Target, a bacterial STAS/SEC14 domain-containing protein: MSALHGLTIEIDRDRNDFFMEIKAIGTLTHADYEKITPIIDEALEGVTVPIVNVYIDGTEFDGWQLQAAWDDLKIGLKHGKKFDKVALYGNQHWQEVMSKIGSWFVSGEVRYFDDPLEALAWLRG

Starting design, a 78-residue minibinder: EEEEEEMVLIIERVELRDKNGELLSMRRRITLLSLSSSSSSSSSYEYEVIKEIRTRYERGGFTYEYYSLREVVRRRRQ

A model of the two together, with the target as the first chain:
Amino acid sequence: MSALHGLTIEIDRDRNDFFMEIKAIGTLTHADYEKITPIIDEALEGVTVPIVNVYIDGTEFDGWQLQAAWDDLKIGLKHGKKFDKVALYGNQHWQEVMSKIGSWFVSGEVRYFDDPLEALAWLRG
Amino acid sequence: EEEEEEMVLIIERVELRDKNGELLSMRRRITLLSLSSSSSSSSSYEYEVIKEIRTRYERGGFTYEYYSLREVVRRRRQ
């Protein structure tokens, strides 16, 4: 049987505020990363030093197909963007990669949450 | 080739601009999903655009633009 994998991403800009919601599904591949990264980069272009808050839902995340292939620079390291708060919400598999994901957001505060309501409340405040 | 891999990419973009063309708000949604259990180490893919929609609506000095793209991605055989 085939297995579902991939990403859904929503980026909202309202005036000067950016909010990014990412949901990871299944076992992510290098192709998933290669296809999605330039689209995120383009969505954040045109703003001098955007400030971005991020919510990442890893509840359906099962890991990376090839861990070494994902060691390249990620969102936070490739751009001069300022990430303010990054909330990680997920399952047991999420905890295995949490420190690695956190390192991608070098300019912001990253926290792990067991409860999405707490995560969203923290992102607002 | 025992399995045919299909990836679906859906991109939606909504923009609202004022009478001077300034971007007031924007939403972009990206969905990338695949149904496959095969190994993908050979990473060769073909892309086909299935549907592309552009809509523009102007009212009261505001411009509302919608863009949607649906694209199918298949693993290249051989």

The site comprised the target's N-terminal stretch, M1 to R15, mostly in strand conformation, and a neighbouring helical face bearing D32, K35, I36, I39 and A43. The binder's second strand ran antiparallel to that stretch, joined to it by backbone hydrogen bonds, and laid side chains against the helix. Everything said here about structure and binding comes from computational prediction rather than measurement.

The first candidate combined L24→G and R27→M and was predicted to bind worse. Binder L24 had made a backbone hydrogen bond with target R15, and binder R27 salt bridges with target E10 and D12. The mutant could not be placed reliably, so a floppier strand and lost charge pairing both remained possible causes.

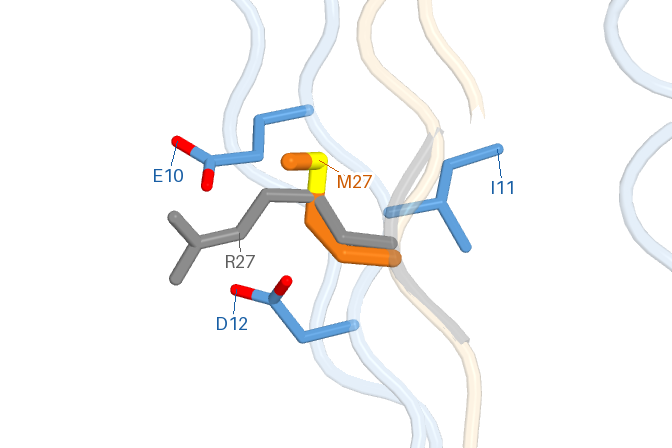
Binder R27→M beside target E10, I11 and D12, with the old side chain gray, the new one orange and target residues blue. The close-ups each come from a single predicted structure, whose polar contacts are dashed; the discussion ignores those that don't recur across predictions.

With I30→T and S34→I, predicted affinity fell. Binder I30 had nestled against target I9, I36 and I39, while binder S34 paired with target H5. No dependable pose emerged. A polar threonine plausibly suited that hydrophobic patch poorly, but the two mutations were not separated.

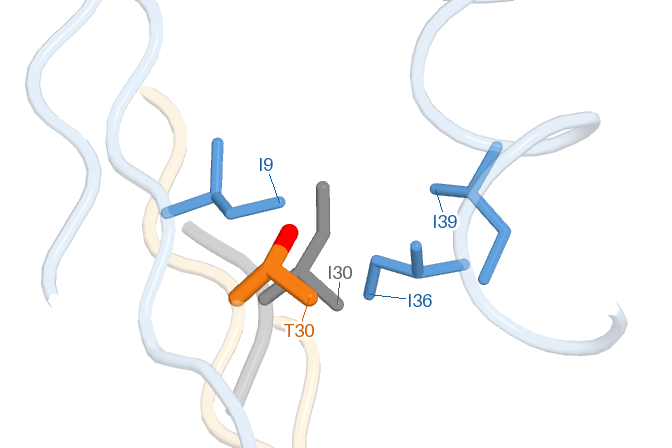
Binder I30→T, overlaid on the earlier design's pose, with target I9, I36 and I39.

T31→W was predicted to destabilize the complex. The binder's threonine had rested against target T8 across the paired strands. The new arrangement was uncertain, but an indole may have been too bulky to replace a compact, strand-favoring side chain.

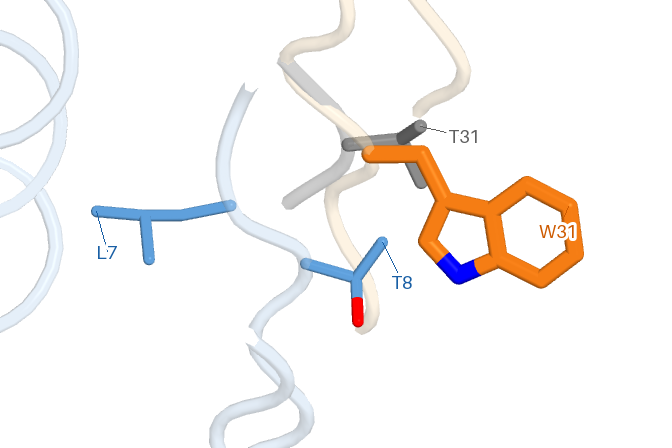
Binder T31→W with target L7 and T8.

L24→P made the design far less likely to bind, by the model. The leucine's backbone had bonded to target R15 at one end of the pairing. Proline lacks an amide hydrogen and distorts strands, which could explain why no convincing complex was found. The starting sequence remained the working design.

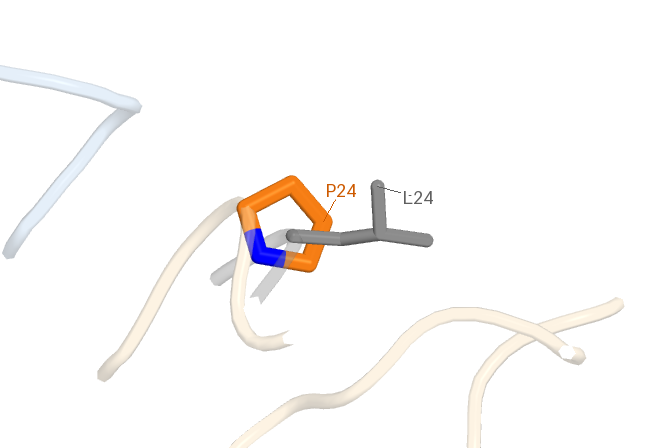
Binder L24→P, with no target residue near enough to draw.

A candidate carrying R29→H and S38→P was predicted to bind better and became the working design. Binder position 29 gave up a salt bridge with target E10, the histidine only grazing target I9 and E10. Proline brushed target M1, where the serine had made no lasting contact. Such faint contacts did not explain the gain.

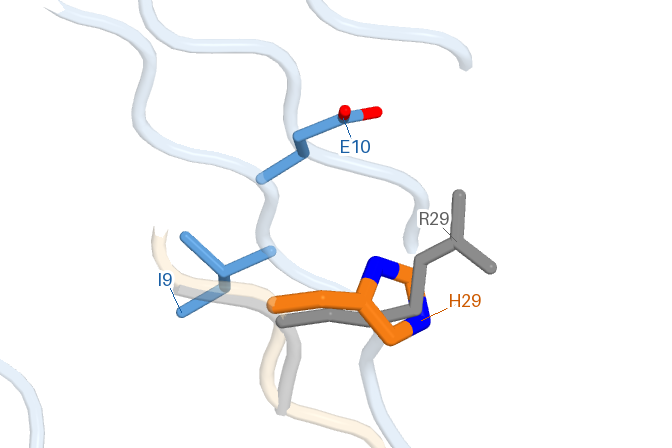
Binder R29→H with target I9 and E10.

Predicted affinity rose with S34→T, which was also kept. Threonine preserved serine's backbone hydrogen bond and packing with target H5. Elsewhere, binder M7 and Y45 lost contact with target A31, and binder Y47 with target K35. Since no contact was added, the benefit may have come from the preference of β-branched threonine for an extended backbone.

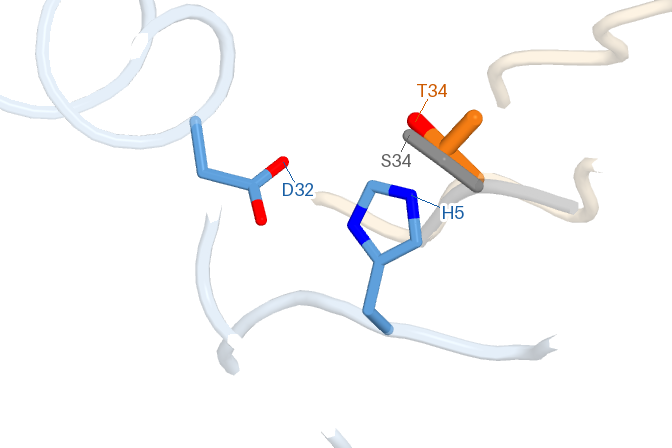
Binder S34→T with target H5 and D32.

Together, L32→I and L33→A were predicted to destabilize the complex severely. Binder L32 had paired with target L7 and leaned on the helix at D32, K35 and I36, while binder L33 covered target G6 and I25. The mutant had no trustworthy placement. Altered branching at 32 or lost nonpolar bulk at 33 might have undermined the middle of the interface.

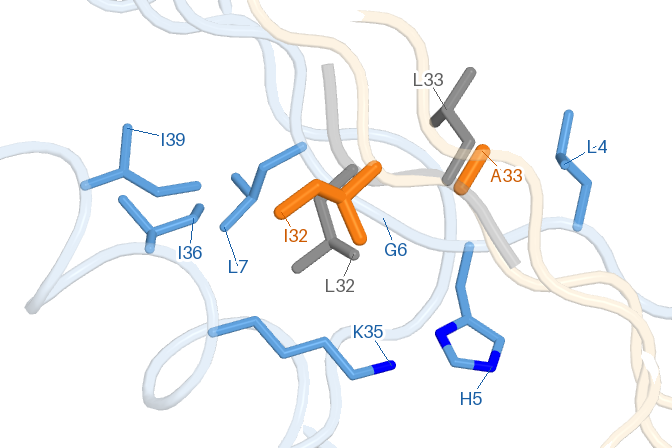
Binder L32→I and L33→A with target L4, H5, G6, L7, K35, I36 and I39.

The pair L23→V and R28→M was predicted to stabilize the complex and joined the working design. Valine lay against target R13 as leucine had. Methionine gave up arginine's hydrogen bond to the backbone of target A43, but still touched that residue, kept the strand pairing with target I11 and now packed against it too. Binder L24 regained its backbone bond with target R15, while binder M26 and L33 lost contact with target F18 and I25, respectively. A flexible nonpolar chain between strand and helix was an attractive explanation, though neither mutation was tested alone.

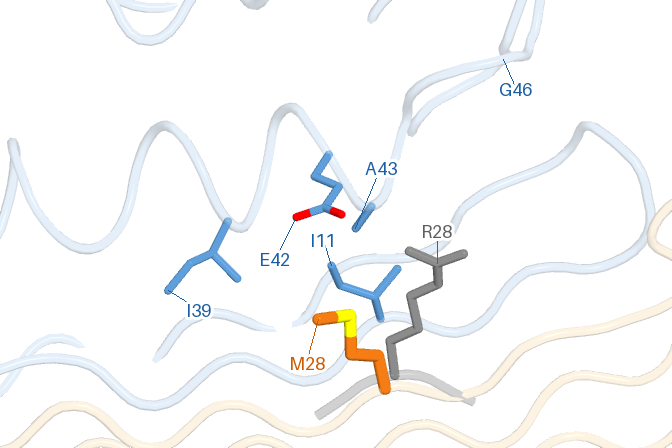
Binder R28→M with target I11, I39, E42, A43 and G46.

L32→F with P38→A left predicted affinity about the same, and neither was kept. Phenylalanine reproduced leucine's backbone bond to target L7 and its packing on target D32, K35 and I36, suggesting room for a ring. Alanine lost the contact that proline had been making with target M1.

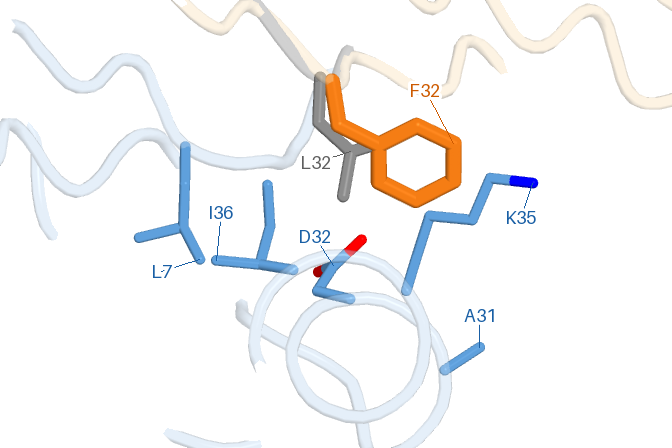
Binder L32→F with target L7, A31, D32, K35 and I36.

The candidate with H29→Q and L69→Y was predicted to bind about as well as the working design and was set aside. Glutamine, like histidine, merely skimmed target I9 and E10. Position 69, on the binder's fourth strand, had no consistent target contact with either side chain.

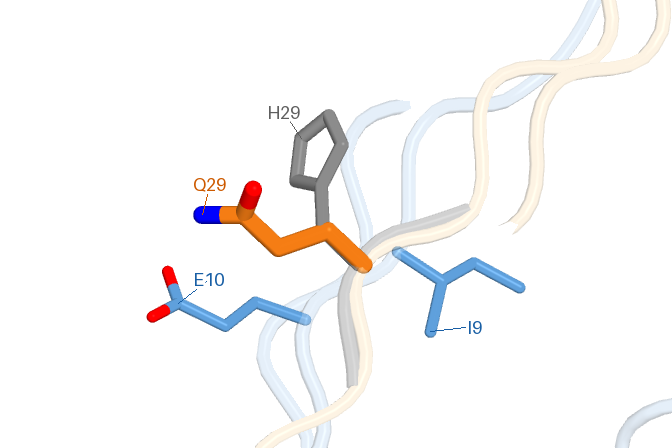
Binder H29→Q with target I9 and E10.

M28→A and L35→V made no appreciable difference to predicted binding and were not adopted. Alanine kept the backbone bond with target I11 but lost the packing on target I11 and A43. Valine only glanced off target S2, A3 and L4, where leucine had sat against L4. This tolerance argued that methionine's packing was not essential.

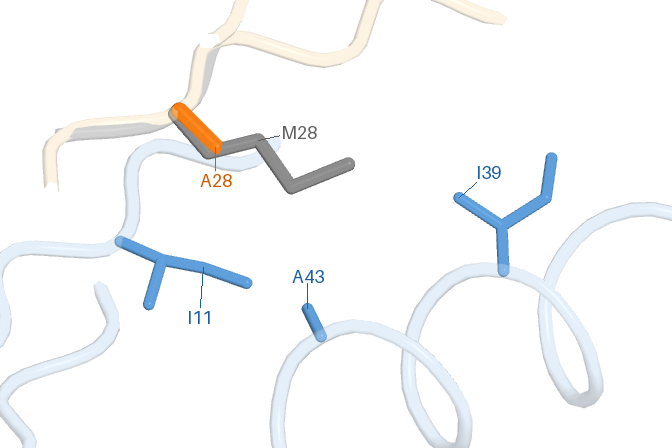
Binder M28→A with target I11, I39 and A43.

By the model, M28→V with T34→K was less likely to bind. Valine held on to target I11 but not A43, and lysine retained the contacts with target H5 while adding a salt bridge to target D32. Binder M26 and R27 gained packing on target A43 and E10, respectively, but binder S37 and P38 came away from target S2 and M1. Loosening at that end, perhaps through loss of the threonine, may have outweighed the new charge pair.

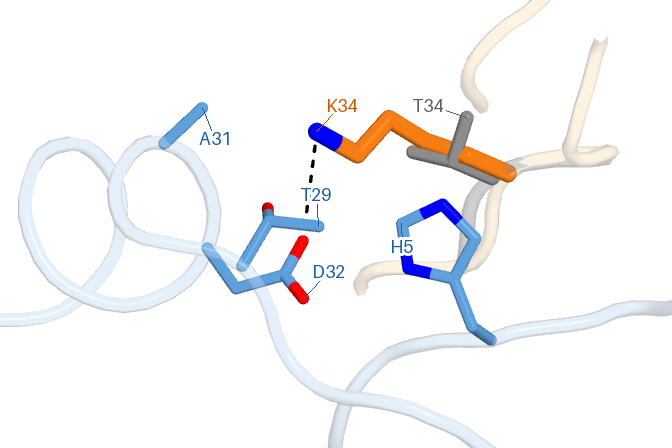
Binder T34→K with target H5, T29, A31 and D32.

On its own, R27→M left predicted affinity essentially level, so arginine stayed. Its salt bridge with target E10 gave way to marginal contact with target I11 and D12. The bridge thus seemed dispensable, casting suspicion on the glycine in the first candidate, although the background had since changed.

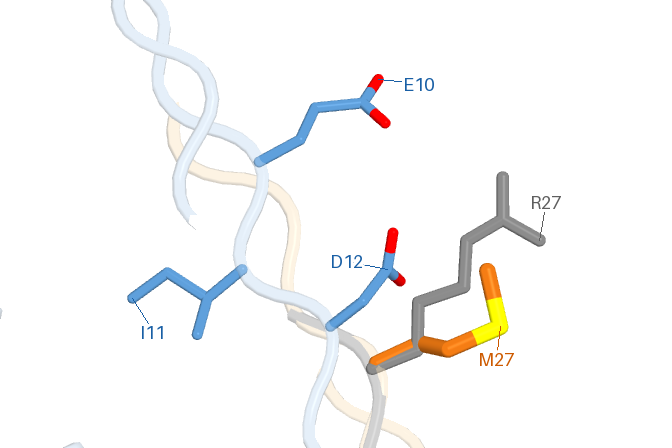
Binder R27→M with target E10, I11 and D12.

I30→L was predicted neither to stabilize nor to destabilize the complex and was not retained. Leucine kept the backbone bond with target I9 and the packing on target I9 and I39, and also reached I36; binder M28 picked up target I39. The patch apparently accepted either aliphatic shape.

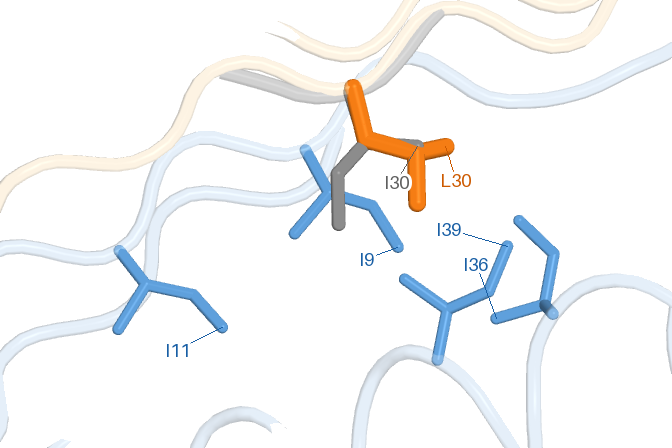
Binder I30→L with target I9, I11, I36 and I39.

Predicted affinity fell when L32→D was combined with L35→Q. The aspartate still paired with target L7 and touched target K35 and I36, but lost the packing on target D32. It formed a salt bridge with target K35 as binder E71 lost its own. Glutamine stayed on target L4 and hydrogen-bonded to target S2, which binder S37 no longer touched, while binder L33 regained target I25. The likeliest cost was a carboxylate on a partly nonpolar surface near the target's own D32, though glutamine may have contributed.

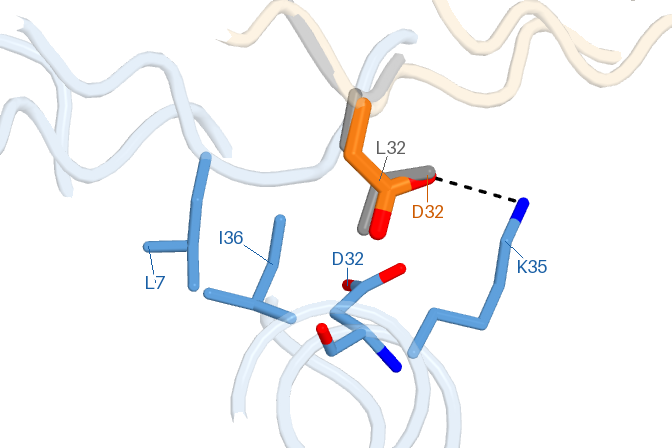
Binder L32→D with target L7, D32, K35 and I36.

Y66→R was about as likely to bind, by the model, and was not carried forward. Neither side chain at this position on the binder's fourth strand engaged the target steadily.

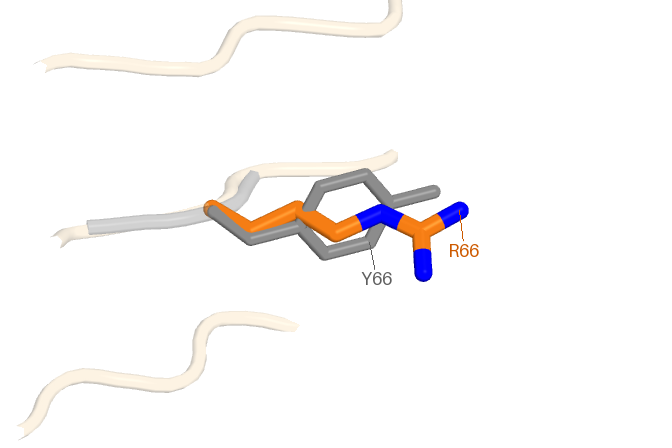
Binder Y66→R, with no target residue near enough to draw.

Predicted binding held steady with L24→I and S36→T, leaving the working design unchanged. The backbone bonds to target R15 and A3 both survived, and isoleucine added packing on R15. Both ends of the pairing appeared to tolerate β-branched residues.

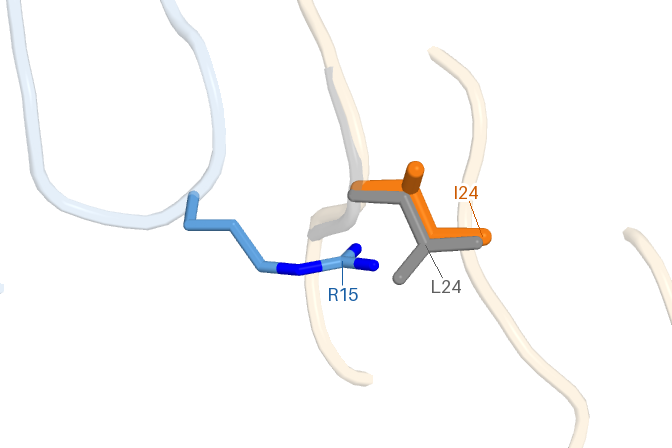
Binder L24→I with target R15.

L9→M, on the binder's first strand, was predicted to bind much the same and was not kept. Methionine touched target I39 as leucine had and extended to target K35, with no evident benefit from the longer reach.

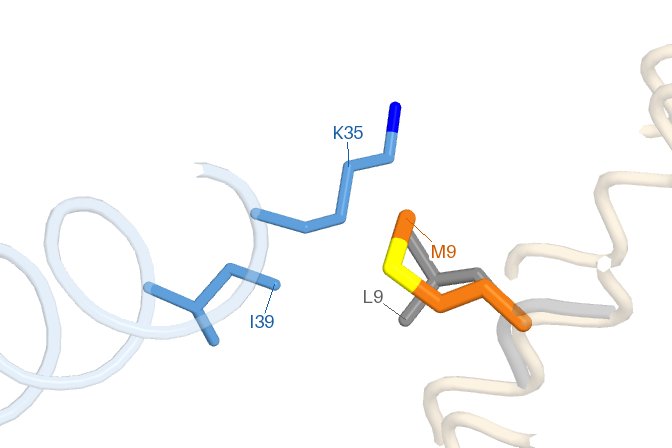
Binder L9→M with target K35 and I39.

The best design carried L23→V, R28→M, R29→H, S34→T and S38→P. It was predicted to bind far better than the start, with a confidently modelled interface.

Its sequence was: EEEEEEMVLIIERVELRDKNGEVLSMRMHITLLTLSSPSSSSSSYEYEVIKEIRTRYERGGFTYEYYSLREVVRRRRQ

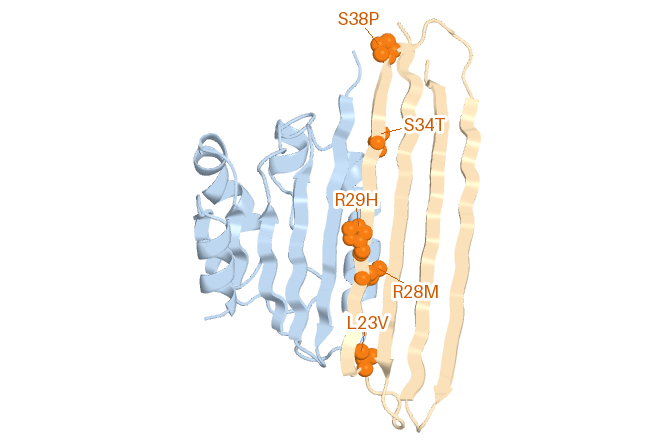
The whole final complex, with the target pale blue, the binder pale orange and side chains that differ from the start as orange spheres.

For this target, the predictions favored a long, regular strand, with binder positions 24, 26, 28, 30, 32, 34 and 36 bonding through the backbone to target R15, R13, I11, I9, L7, H5 and A3. Toward the helix they favored nonpolar side chains: isoleucine or leucine at binder 30 and leucine or phenylalanine at 32, supported by binder L9 and I11 on target I39 and by binder E71 pairing with target K35. Threonine at binder 34 was the only gain traced to a single mutation. Methionine or alanine served at 28, and the salt bridges from 27 and 29 appeared optional.

The predictions argued most directly against proline at binder 24 and tryptophan at 31. Paired mutations, where blame was less certain, also cautioned against glycine at 24, threonine at 30, aspartate or isoleucine at 32, alanine at 33, and isoleucine or lysine at 34. Overall, they favored preserving the strand and its hydrophobic packing over adding salt bridges.